Biochemist: Which surface does this minibinder cover on its target, a DUF1877 family protein from Curtobacterium?

Target: MFINTTNSEREAQLTADFRPIKDQIRRMLGLLDGQSDGRFAYAIWWLPDDAGWPDAPDYEAGEYDLNYLQAGGTAERMGVDLQIADGRQMRHFIVGRDHDIDELLTDSVTVAGTEHARHPAEVFDADEATELFFHYYEHRGTVPDGYVLRPLDLS

Starting binder: NNLETYYLDAVVREKKESESTSLITISIELTKASTGEKESIEVEKEIKSSTTEEQITDIILDIAEALLEDKPVIIDKKVEFYRQ

Co-folded model of the target and the binder:
């Protein structure tokens, strides 16, 4: 089952019954304005049928697989995060076009009114971010070939 | 103004599935104000039980925009919410 969220909230099932999935994703990414009182993040989550939802009351008590792709920023300038969980560990990555992940972070995106450092190759508009999200949906938790994953420590 | 007006009438029925999740059924009817022509759809979604009526209304508007093929229009909406 896929669900989507806005600002880590508004948890709803993602269904194809009224509009193609890709068009739904594009619309949601196109609404991002980076403001703390607006729309600053959009994510799709792959959940097993028997899994708890991300903020369910028993979330911390169970072994949960939090697999998601998340965009943060504005429709014109967003970063894309990949989280992979396999029951043993949770890994978080910043998605970028081909680049040297060890270079200095010289660019940024604005998420909830706060700047987050990024490489220029890690900044997307809604059109390219939609391709990443639709690939993730179609290929169950993967990013396309040619993209580079920069590990991020969320501790 | 030059934009076509549509009347949107929606009924949302919510059934709790668990402490934290609900199943909503959204019935939407669009009426073209100039002709009285109608289109309707019914959509079913799982949501978090804490989802607000405003957030559900955003989902309804996305459905309506899809039915209208994203044409620039004026939507005059009325949404009624019912719990089981």
């Amino acid at each position: 089952m896929f669900i989507n969220t806005t600002n880590s909230e508004r948890e709803a099932q993602l269904t194809a019954d009224f509009r193609p999935i890709k068009d739904q994703i594009r619309r949601m990414l196109g609404l991002l304005d980076g403001q703390s009182d607006g729309r600053f993040a959009y994510a799709i989550w792959w959940l097993p049928d028997d899994a708890g939802w991300p903020d369910a009351p028993d979330y911390e008590a169970g072994e949960y697989d939090l697999n998601y792709l998340q965009a943060g920023g504005t429709a014109e300038r967003m970063g894309v995060d990949l989280q992979i969980a396999d029951g043993r560990q949770m890994r978080h990555f910043i998605v970028g076009r081909d680049h040297d992940i060890d270079e200095l972070l010289t660019d940024s995106v604005t998420v909830a009114g706060t700047e987050h450092a990024r490489h220029p190759a890690e900044v997307f508009d809604a059109d390219e971010a939609t391709e990443l999200f639709f690939h993730y949906y179609e290929h169950r938790g993967t990013v396309p070939d040619g993209y580079v994953l920069r590990p991020l420590d969320l501790s | 103004n030059n934009l076509e007006t549509y009347y949107l009438d929606a009924v949302v029925r919510e059934k709790k599935e668990s402490e934290s999740t609900s199943l909503i059924t959204i019935s939407i009817e669009l009426t073209k104000a100039s002709t009285g022509e109608k289109e309707s759809i019914e959509v079913e979604k799982e949501i978090k039980s804490s989802t607000t009526e405003e957030q559900i209304t955003d989902i309804i508007l996305d459905i309506a925009e899809a039915l209208l093929e994203d044409k620039p229009v004026i939507i005059d909406k009325k949404v009624e919410f019912y719990r089981q």

Structural biologist: Mainly a loop running through target R10, Q13 and F18, plus nearby R27, W53 and D55. The binder meets it chiefly with its third strand and first helix. All structures and binding changes here come from a model's predictions, not from measurements. Each binder variant is compared with the reference, the best design so far.

Biochemist: What about Q to N at position 55 and D to W at position 70?

Structural biologist: The binder's helical Q55 grazes target R10, and its loop residue D70 has no steady partner. Computed binding goes down. The variant cannot be placed reliably, so the cause is unclear.

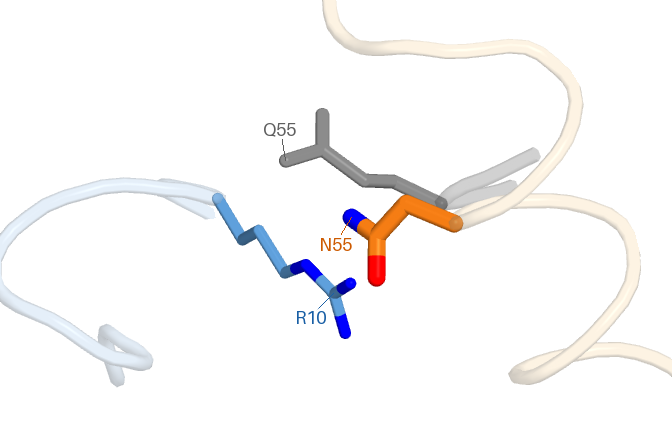
Q to N at position 55 near target R10, overlaid on the reference pose, with the old side chain gray, the new orange and target residues blue. Only one of the repeated predictions is pictured each time, with dashes for its possible hydrogen bonds; a bond that most other predictions lack is treated as absent in the text.

Biochemist: And D to K at position 62 with A to E at position 66?

Structural biologist: In the helix, D62 has no stable contact, while A66 rests on target F18. The pair is predicted to impair binding. New contacts are uncertain, but a charge may suit that aromatic ring less than a methyl does.

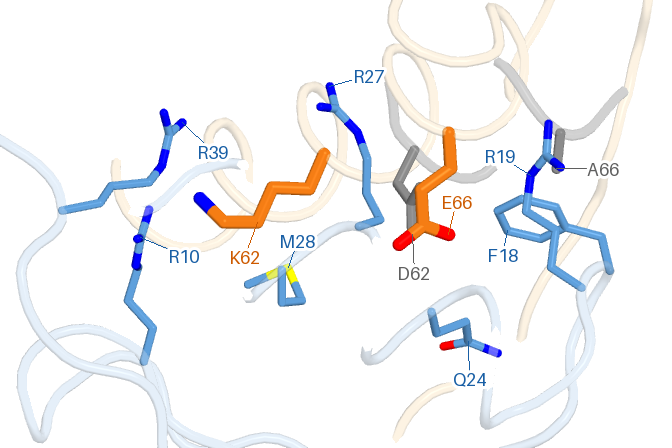
D to K at position 62 and A to E at position 66, with target F18, R27 and R39.

Biochemist: D to W at position 62, plus I to M at position 63?

Structural biologist: Beside the unengaged D62, I63 lies against target F18. Computed binding drops. The pose is unresolved, though flexible methionine might fit the ring less snugly than branched isoleucine.

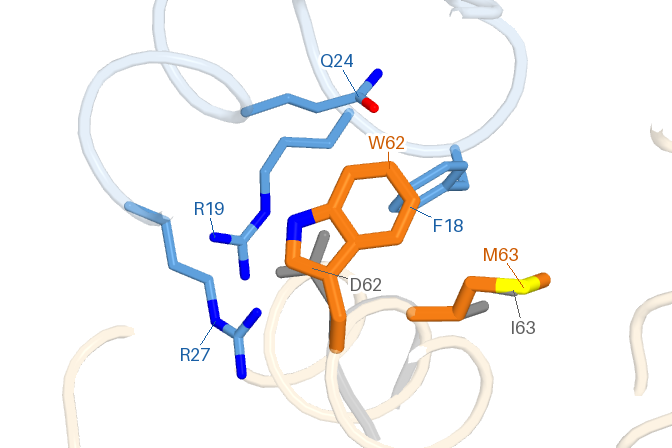
D to W at position 62 and I to M at position 63, overlaid near target F18 and R27.

Biochemist: Suppose S to W at position 20 accompanies D to W at position 62.

Structural biologist: S20, in a binder loop, touches target A56. This variant is predicted to bind less well. No dependable pose emerges; the large rings may be hard to accommodate.

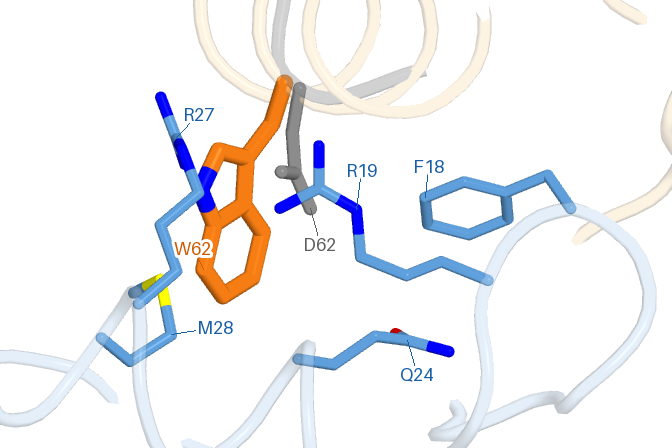
D to W at position 62, overlaid near target F18, R27 and M28.

Biochemist: How about E to I at position 44 and K to A at position 45?

Structural biologist: On the third strand, E44 brushes target T15 and D17, while K45 hydrogen-bonds to target T15 and the Q13 backbone. Computed binding falls. Losing lysine's polar group could matter, but the new arrangement is uncertain.

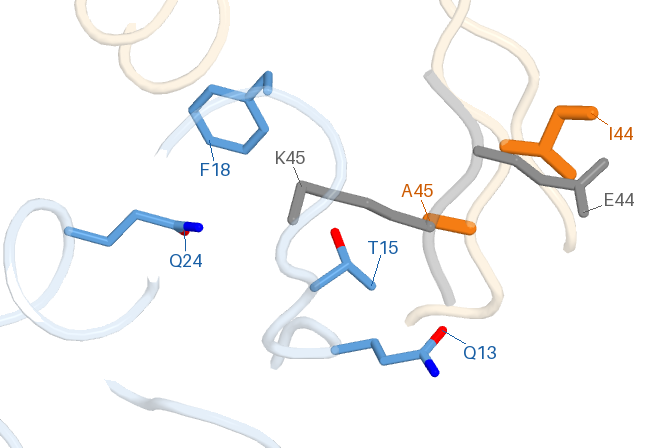
E to I at position 44 and K to A at position 45, overlaid near target Q13 and T15.

Biochemist: I to A at position 63, with D to P at position 70?

Structural biologist: I63 contacts target F18, and D70 lacks a consistent partner. These mutations are predicted to impair binding. Without a trustworthy pose, I can only suggest that alanine leaves the ring less covered.

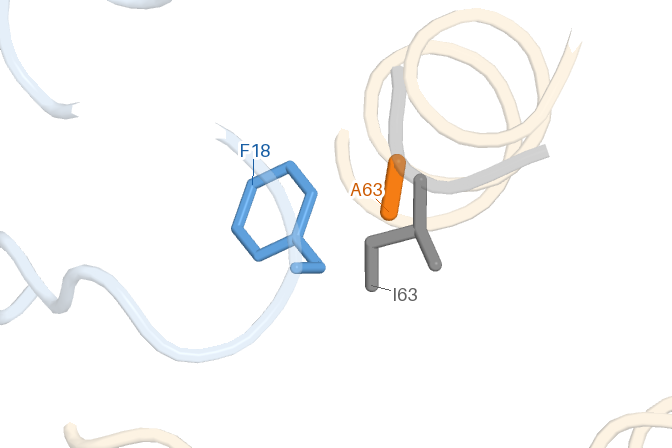
I to A at position 63, overlaid beside target F18.

Biochemist: What comes of E to G at position 44 and A to W at position 66?

Structural biologist: E44 skims target T15 and D17, and A66 meets target F18. Computed binding declines, and the placement is unclear. Glycine might loosen the strand, or tryptophan might crowd the ring.

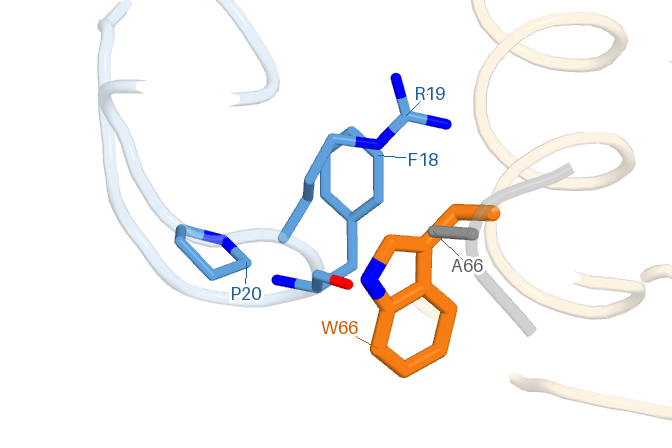
A to W at position 66, with target F18, R19 and P20.

Biochemist: Take D to A at position 62 and I to F at position 63.

Structural biologist: Of these helix residues, only I63 has a steady partner, target F18. Predicted binding is weaker. The geometry is undetermined, but shape may matter here as well as hydrophobicity.

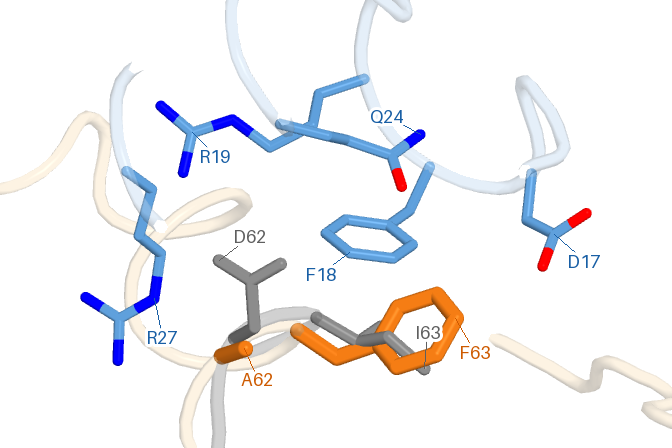
D to A at position 62 and I to F at position 63, with target F18 and R27.

Biochemist: V to H at position 43 and K to H at position 45?

Structural biologist: Strand residue V43 sits against target D17 and F18, and K45 bonds to target Q13 and T15. Computed binding goes down, with no clear pose. Histidine may be too polar to replace valine, or too short to replace lysine.

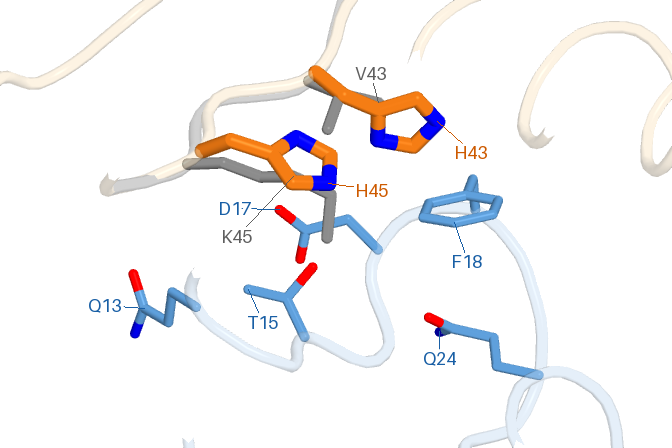
V to H at position 43 and K to H at position 45, with target Q13, T15, D17 and F18.

Biochemist: What about V to N at position 43 with K to H at position 48?

Structural biologist: V43 touches target D17 and F18. Further along the strand, K48 contacts target E11 and forms a salt bridge with target D55. The combination is predicted to impair binding. Its contacts are unresolved, though asparagine may be a poor neighbor for target F18.

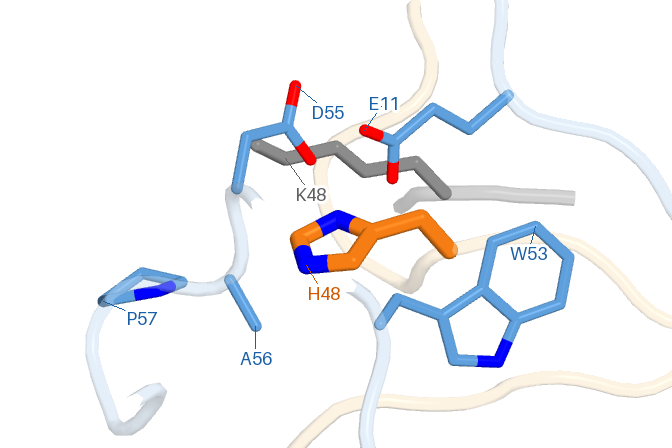
K to H at position 48, with target E11, W53 and D55.

Biochemist: How does Q to Y at position 55 fare with D to I at position 62?

Structural biologist: Both sit in the binder's first helix, where Q55 only brushes target R10 and D62 has no lasting contact. Computed binding is lower. The variant has no reliable placement, so its contacts cannot explain the loss.

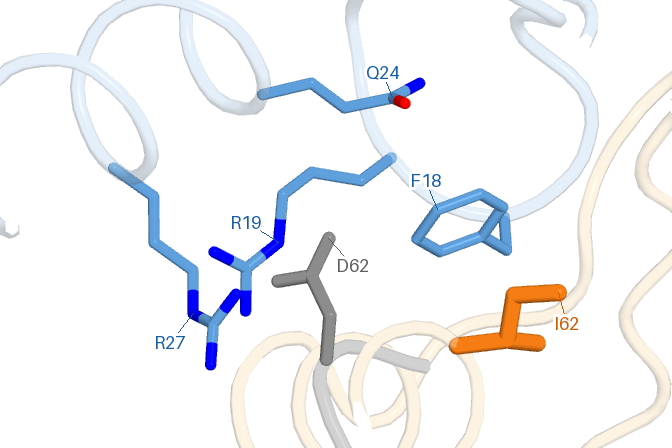
D to I at position 62, overlaid near target F18, R19, Q24 and R27.

Biochemist: And S to M at position 20 with V to R at position 43?

Structural biologist: S20 meets target A56, and V43 meets target D17 and F18. Computed binding decreases. Arginine could in principle pair with that aspartate, but no reliable pose supports this.

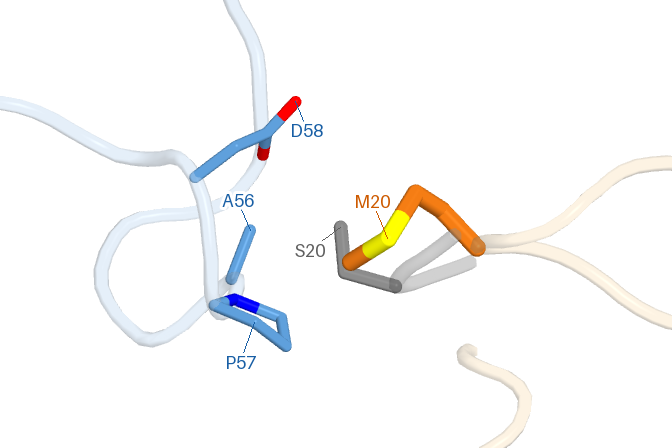
S to M at position 20, with target A56, P57 and D58.

Biochemist: What if V to R at position 43 comes with D to Q at position 70?

Structural biologist: That replaces the same valine and the unpartnered loop aspartate. Computed binding again goes down, and the placement is uncertain. Taken together, the variants at position 43 suggest that target F18 prefers a compact, nonpolar neighbor, though none isolates that mutation.

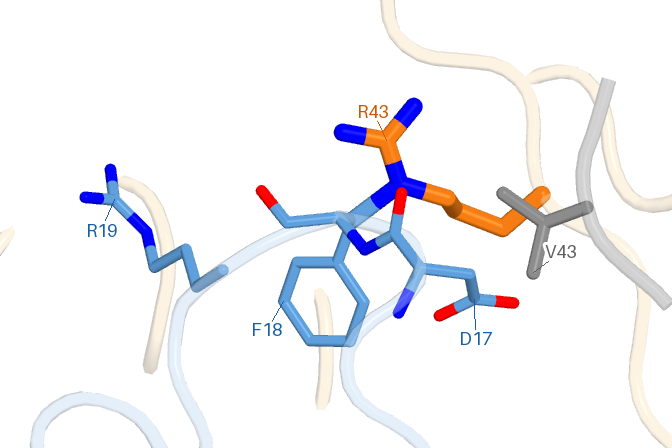
V to R at position 43, with target D17, F18 and R19.

Biochemist: E to D at position 44, and I to P at position 47?

Structural biologist: E44 lightly touches target T15 and D17, while I47 leans on target A12. This is predicted to impair binding. The new contacts are unknown, but proline lacks a backbone amide hydrogen and may distort the strand.

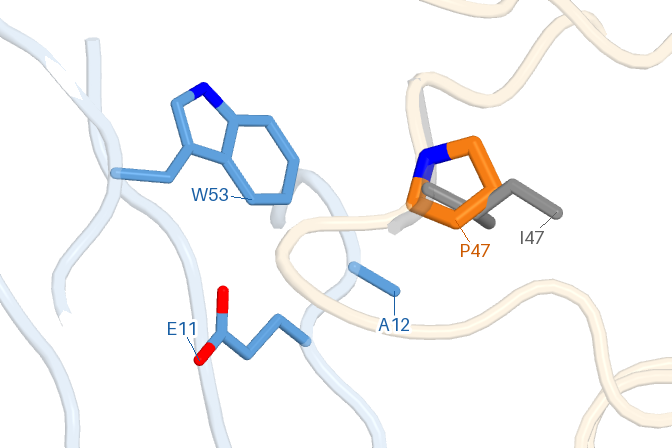
I to P at position 47, overlaid near target E11, A12 and W53.

Biochemist: How about S to T at position 20 and K to H at position 48?

Structural biologist: S20 touches target A56, and K48 contacts target E11 and pairs with target D55. Computed binding goes up, and this becomes the reference. T20 now rests against target D55. H48 lies against target R10 and W53, hydrogen-bonds to target D55, and pairs backbone to backbone with target E11.

Elsewhere, binder T51 gains a hydrogen bond to target E11's backbone, and binder Q55 bonds to target E9 and E11, while binder E46 loses a bond to target Q13. A closer fit along the target loop probably outweighs the lost salt bridge, although neither mutation can be credited alone.

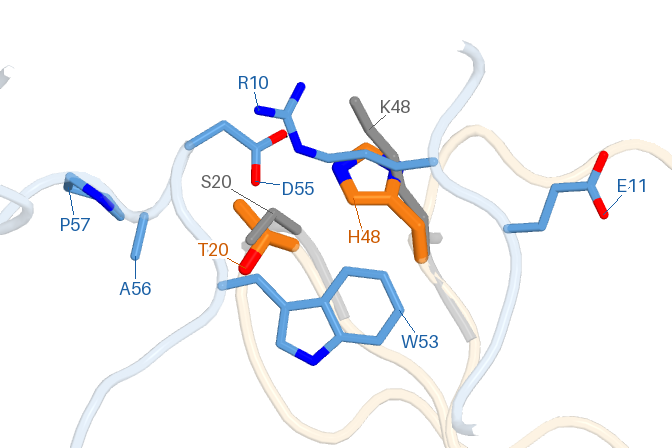
S to T at position 20 and K to H at position 48, with target R10, E11, W53 and D55.

Biochemist: What about T to N at position 51 and E to W at position 65?

Structural biologist: Loop residue T51 bonds to target E11's backbone, and helical E65 forms a salt bridge with target R27. Computed binding rises sharply, so both mutations join the reference. N51 keeps the bond and also contacts target R10, while W65 only grazes target R27.

Binder I41 gains contact with target F18, and the backbones of binder E44 and E46 bond to target D17 and Q13 respectively. Binder H48 lets go of target R10, and binder Q55 of target E11. The strand may be better seated, but these contacts do not fully explain so large a gain.

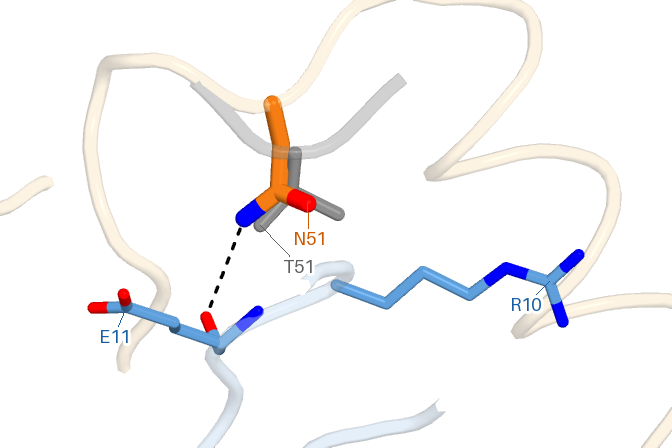
T to N at position 51, with target R10 and E11.

Biochemist: And D to L at position 58 with I to F at position 59?

Structural biologist: Both helix residues press against target R10, with D58 forming a salt bridge. The pair is predicted to impair binding greatly, so the reference stays. L58 and F59 scarcely reach that arginine. Binder K45 gains a salt bridge to target D17, and binder A66 a backbone hydrogen bond to target R19, but binder E44 and E46 lose their recently gained bonds. Removing the arginine's charge partner and close packing plausibly shifts the interface.

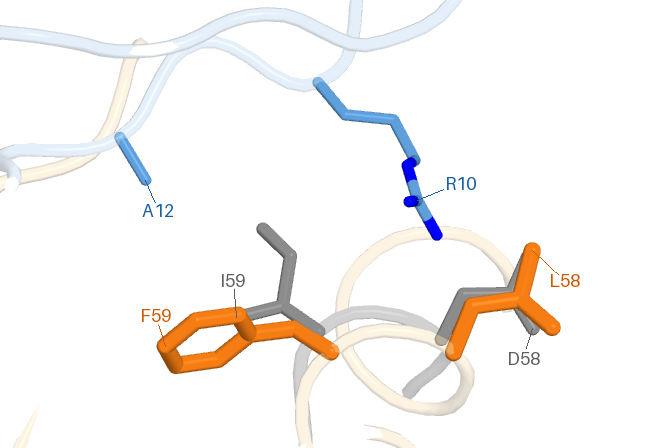
D to L at position 58 and I to F at position 59, with target R10 and A12.

Biochemist: Which design comes out best overall?

Structural biologist: The one carrying T20, H48, N51 and W65, whose computed binding is far above that of the start.

Final binder: NNLETYYLDAVVREKKESETTSLITISIELTKASTGEKESIEVEKEIHSSNTEEQITDIILDIAWALLEDKPVIIDKKVEFYRQ

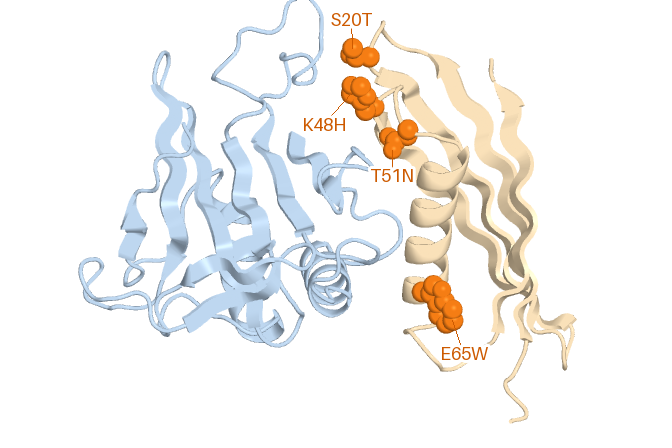
The final complex, with the target pale blue, the binder pale orange and the mutated side chains as orange spheres.

Biochemist: So what does this target want from a binder?

Structural biologist: The predictions favor aliphatic side chains around target F18, supplied by binder I41, V43, I63 and a small A66. They favor an intact strand along the target loop, with hydrogen bonds from binder K45 and the backbones at positions 44, 46 and 48, and with I47 against target A12. Binder T21, E46 and H48 cover target W53.

Target R10 is held by binder N51, Q55, I59 and an acidic D58. Acids also suit binder positions 62 and 70: although unengaged at first, both end up pairing with target R27, and D62 with target R39 too.

Since the mutations come in pairs, individual preferences remain inferences. Still, the predictions argue against polar or bulky replacements around target F18, proline or glycine in the strand, and hydrophobic replacements for the binder's acids at positions 58, 62 and 70.